Designing a minibinder for an acyl carrier protein

How does a small protein hold on to a surface where exposed hydrophobic side chains lie among acidic ones? Covering the former is favorable, but taking water away from the latter is costly. This site on the acyl carrier protein from Corynebacterium poses that problem to an 86-residue helical minibinder. All structures and binding outcomes here come from computation, not measurement.

Target sequence: MDFNDKAASENAVKTGAEGPNVFASVAKILQDVGGISAEDVTPESRFTEDLAVSSLNYIELIVNAEDAFGVRIEDADAKDLTTVQDLIDFINTNKAD

Starting binder: SEFMRRRAMQPRLAGLLRRRVVQILREFERETGRSDLPPDIVDLVFSLRSAVYRAADNPALTEGEIRAIMDERLAELERALARVAQ

Each trial makes substitutions in the running best, initially the starting binder. Residues belong to the binder unless marked as the target's.

1. Does Asp36Gly+Phe46Tyr undermine what the running best already does well? Yes, it is predicted to undermine binding. In the loop, Asp36 grazes target Ser54 and Ser55, and glycine only the latter. On helix 2, Tyr46 rests against target Asp75 and Ala78 as phenylalanine does. These small differences do not explain the loss.

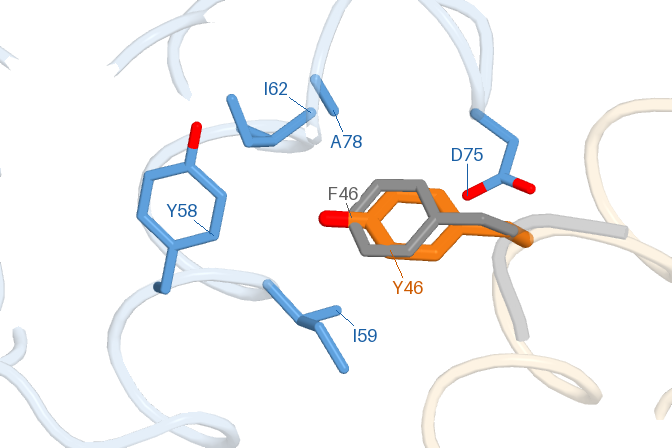
Phe46Tyr near target Ile62, Asp75 and Ala78, with the old side chain gray, the new one orange and target residues blue. Throughout, dashed lines are the polar contacts of just the one model drawn; the description keeps to bonds found in a majority of the models.

2. Is it true that Glu27Lys+Asp36Glu binds more poorly than the running best? No, it is predicted to bind more strongly, and both substitutions are carried forward. Glu36, one carbon longer than aspartate, lies against target Ser54 and hydrogen-bonds to the backbone and side chain of target Ser55. Position 27 on helix 1 makes no lasting contact either way, so the added reach is a plausible cause, though untested alone.

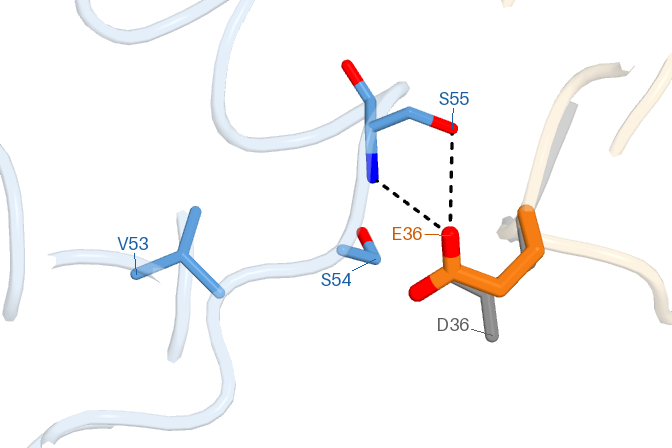
Asp36Glu beside target Val53, Ser54 and Ser55.

3. Does Arg34Leu+Phe46Arg bind more tightly or more loosely? More loosely, in the model. Loop position 34 only brushes target Leu56 in either form. Arg46 gains a salt bridge to target Asp75 but gives up the ring's contacts with target Ile59 and Ala78, which may be worth more than the charge pair.

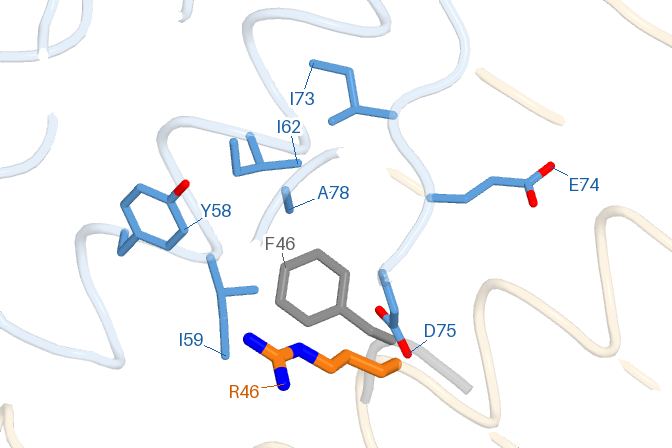
Phe46Arg near target Ile59, Asp75 and Ala78.

4. Does Pro11Ile enhance binding? Yes, it enhances predicted binding and is kept. Neither residue touches the target steadily, so contacts offer no explanation. Proline lacks the backbone hydrogen that helices use for bonding, and replacing it may steady helix 1.

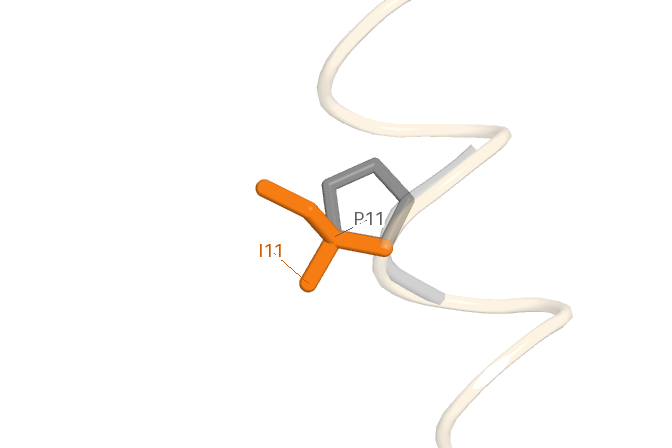
Pro11Ile, with no target residue close enough to draw.

5. How does Arg26Glu+Arg49Asp alter the interaction? The modelled interaction is greatly diminished. Arg26 on helix 1 and Arg49 on helix 2 form salt bridges with target Glu60 and Glu66, respectively, and their replacements set acid against acid. A hydrogen bond to the target Ile73 backbone also goes, as does Arg18's bridge to target Glu66. Asp49 pairs with target Arg72, apparently too little compensation.

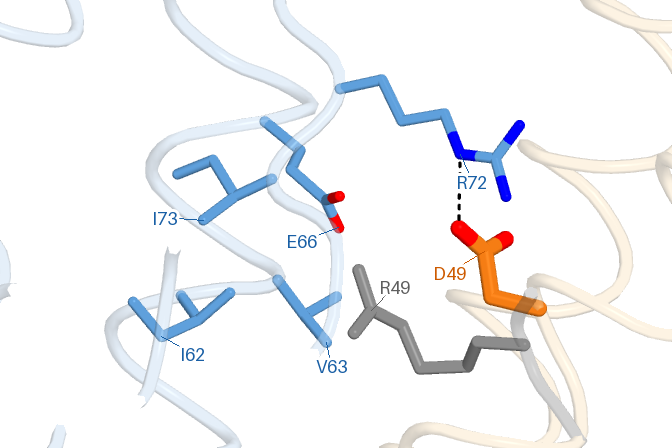
Arg49Asp near target Glu66, Arg72 and Ile73.

6. In which direction does Arg18Asn+Arg49Lys push binding? Upward, by prediction, and both substitutions join the running best. On helix 1, Asn18 stays against target Val63 and replaces salt bridges to target Glu66 and Asp67 with hydrogen bonds. Lys49 keeps the bridge to target Glu66 but loses the bond to target Ile73's backbone. The contacts give no clear reason for the gain.

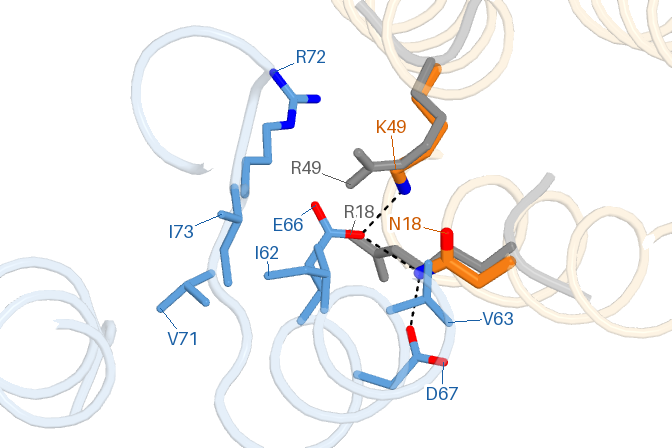
Arg18Asn+Arg49Lys near target Val63, Glu66, Asp67 and Ile73.

7. Does Glu36Leu+Leu37Met undermine the running best's hold? Yes, the computed hold weakens. In the loop, Met37 preserves leucine's contacts with target Ser55 and Leu56. Leu36 still meets target Ser54, but its nonpolar side chain cannot hydrogen-bond to target Ser55, the likelier source of the loss.

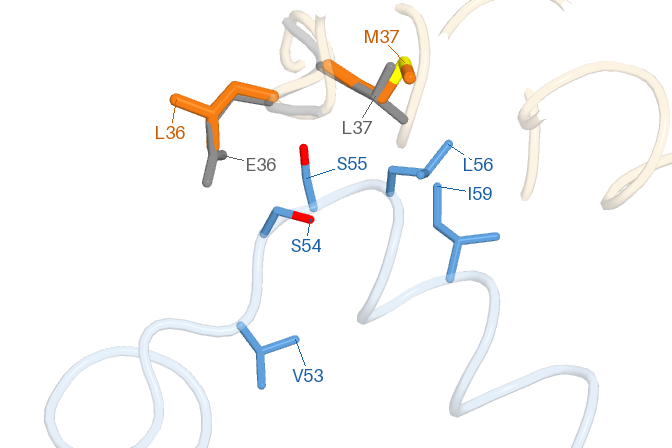
Glu36Leu+Leu37Met beside target Ser54, Ser55 and Leu56.

8. Is it true that Val45Trp binds more poorly? No, predicted binding is comparable, and valine stays. From helix 2, valine touches target Ile59, while tryptophan also reaches target Ile62 and Val63. Phe46 meanwhile loses contact with target Ile62, so the extra bulk may merely redistribute the packing.

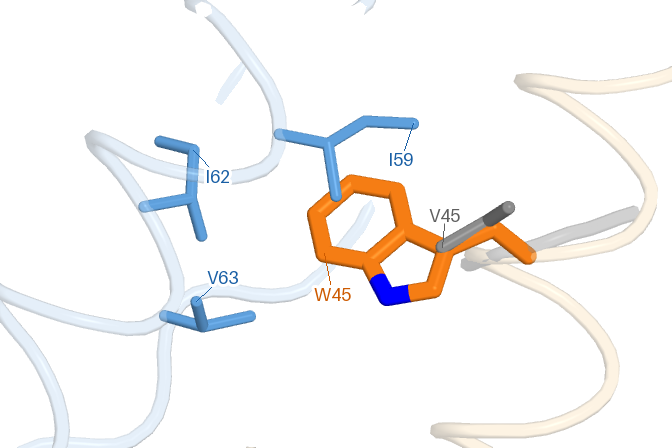
Val45Trp beside target Ile59, Ile62 and Val63.

9. Would Glu29Lys+Leu37Glu bind more tightly or more loosely? More loosely, the prediction says. Lys29 on helix 1 adds a hydrogen bond to target Asn57 and a salt bridge to target Glu60. Glu37 hydrogen-bonds to target Ser54 and Ser55 but abandons leucine's contact with target Leu56. Losing that nonpolar cover may outweigh the new polar bonds.

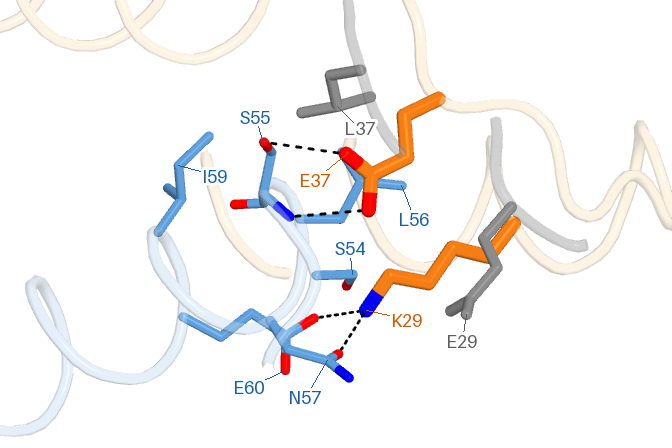
Glu29Lys+Leu37Glu near target Ser54, Ser55, Leu56, Asn57 and Glu60.

10. Does Leu37Phe+Tyr53Glu enhance binding? No, it reduces computed binding. Phe37 retains leucine's contacts and adds target Ile59. On helix 2, Tyr53 hydrogen-bonds to target Glu66 and lies against target Arg72 and Glu74. Glutamate keeps the arginine contact but brings negative charge close to both acids, a probable penalty.

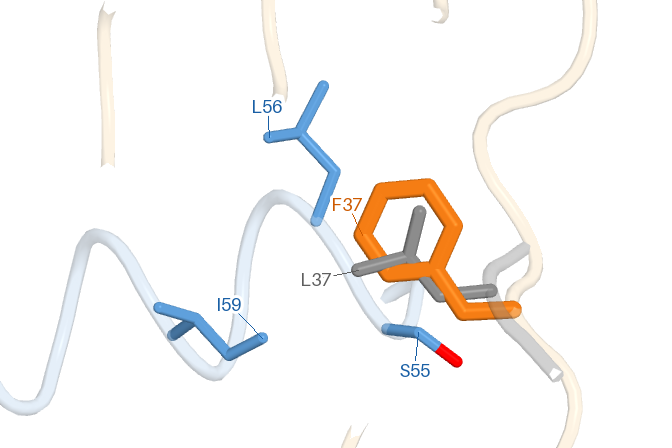
Leu37Phe beside target Ser55, Leu56 and Ile59.

11. How does Asn18Gly+Ala75Gly alter the interaction? It leaves the predicted interaction about the same and is not adopted. Gly18 loses the hydrogen bonds to target Glu66 and Asp67 and only grazes target Val63, which Val22 now contacts. Position 75 on helix 3 has no steady contact before or after. Asparagine's bonds appear dispensable.

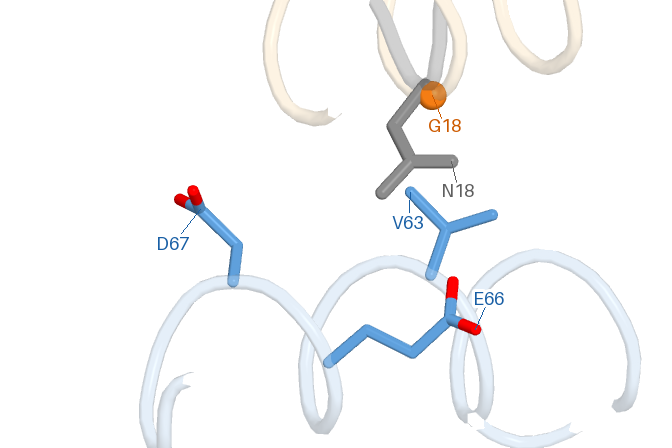
Asn18Gly near target Val63, Glu66 and Asp67.

12. In which direction does Asp43Ala+Ser50Lys push binding? Nowhere much; modelled binding stays put, as does the running best. On helix 2, Ala43 removes a negative charge near target Asp75, while Lys50, like serine, only skims target Glu74. Neither charge change creates a salt bridge, which may be why little happens.

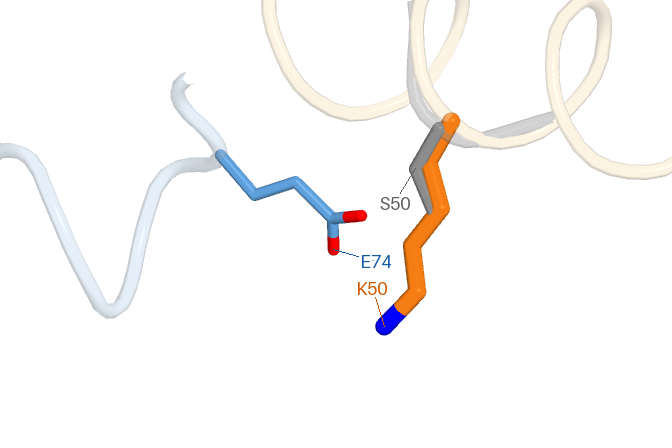
Ser50Lys near target Glu74.

13. Does Phe46Glu undermine what the running best does well? Yes, predicted binding falls. The ring sits against target Ile62, Glu74, Asp75 and Ala78. Glutamate retains only target Asp75, bonding to its backbone while approaching its negative charge. This lone substitution shows that the position matters, probably through lost packing and added repulsion.

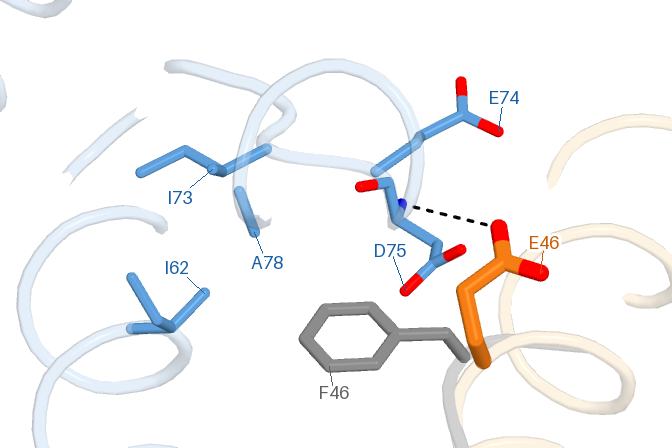
Phe46Glu near target Ile62, Glu74, Asp75 and Ala78.

14. Is it true that Ser35Val+Phe46Val binds more poorly? Yes, that is the prediction. In the loop, Val35 preserves the backbone hydrogen bonds to target Ser54 and Leu56 and adds packing against that serine, though Glu29 slips off target Leu56. Val46 reaches only target Asp75, suggesting that it is too small to replace the ring.

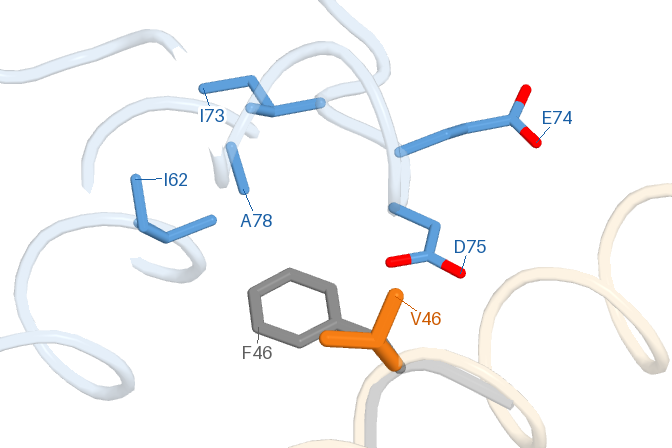
Phe46Val near target Ile62, Glu74, Asp75 and Ala78.

15. Does Ser35Asp+Lys49Leu bind more tightly or more loosely? More loosely, as computed. Asp35 keeps serine's backbone bonds, although it adds negative charge near an acidic target. Leu49 forfeits the salt bridge to target Glu66 and scarcely reaches that residue or target Val63. The missing bridge is the more obvious suspect.

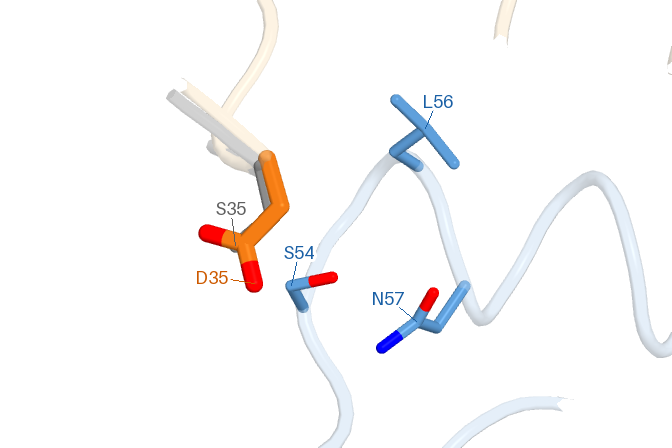
Ser35Asp beside target Ser54, Leu56 and Asn57.

16. Does Asn18Arg enhance binding? No, predicted binding is essentially unaltered, and asparagine stays. Arginine restores the salt bridges to target Glu66 and Asp67, and Lys49 gains a bond to the target Ile73 backbone. Since reversing this substitution changes so little, the gain in trial 6 probably owes more to Arg49Lys.

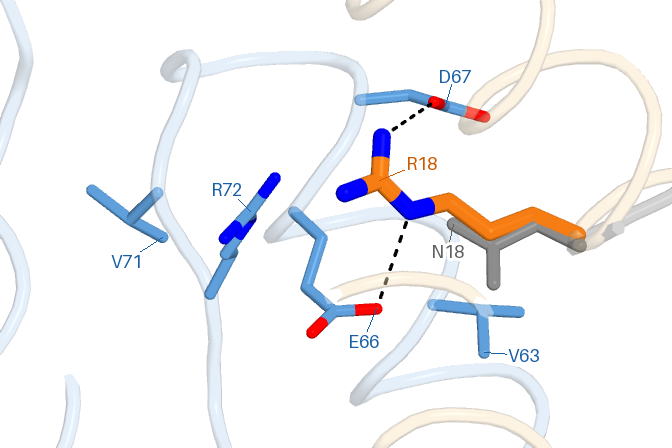
Asn18Arg near target Val63, Glu66 and Asp67.

The best design overall is that of trial 6, carrying Pro11Ile+Arg18Asn+Glu27Lys+Asp36Glu+Arg49Lys. It is predicted to bind far better than the start, with a confidently modelled interface.

Final binder: SEFMRRRAMQIRLAGLLNRRVVQILRKFERETGRSELPPDIVDLVFSLKSAVYRAADNPALTEGEIRAIMDERLAELERALARVAQ

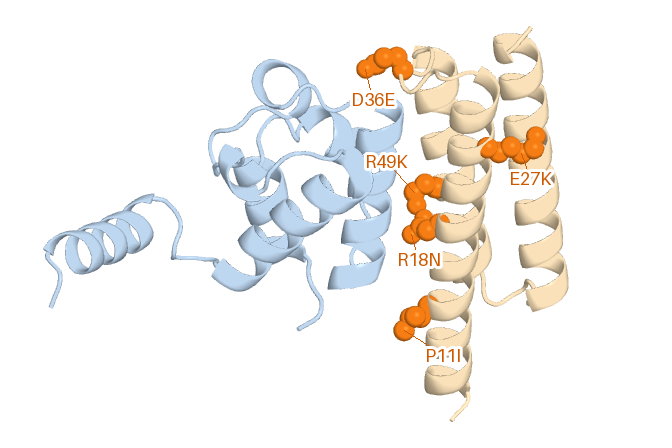
The final complex, with the target pale blue, the binder pale orange and side chains that differ from the start as orange spheres.

What does this target want from a binder? The predictions favor positive side chains paired directly with its acids: Arg26 with target Glu60, and Lys49 with target Glu66. They favor phenylalanine at 46, spanning target Ile62 and Ala78, and tyrosine at 53, bonding to target Glu66. In the loop, they favor Glu36 reaching target Ser55 and Leu37 covering target Leu56, alongside Ser35's backbone bonds. Helix 1 fares better with isoleucine than proline at 11. Apart from positions 11 and 46, these preferences are inferred from paired substitutions.

Positions 18 and 45 tolerate the alternatives tried, and extra contacts there bring no predicted gain. The predictions disfavor acids facing the target's acids, small or charged residues at 46, and nonpolar replacements for the polar contacts at 36 and 49.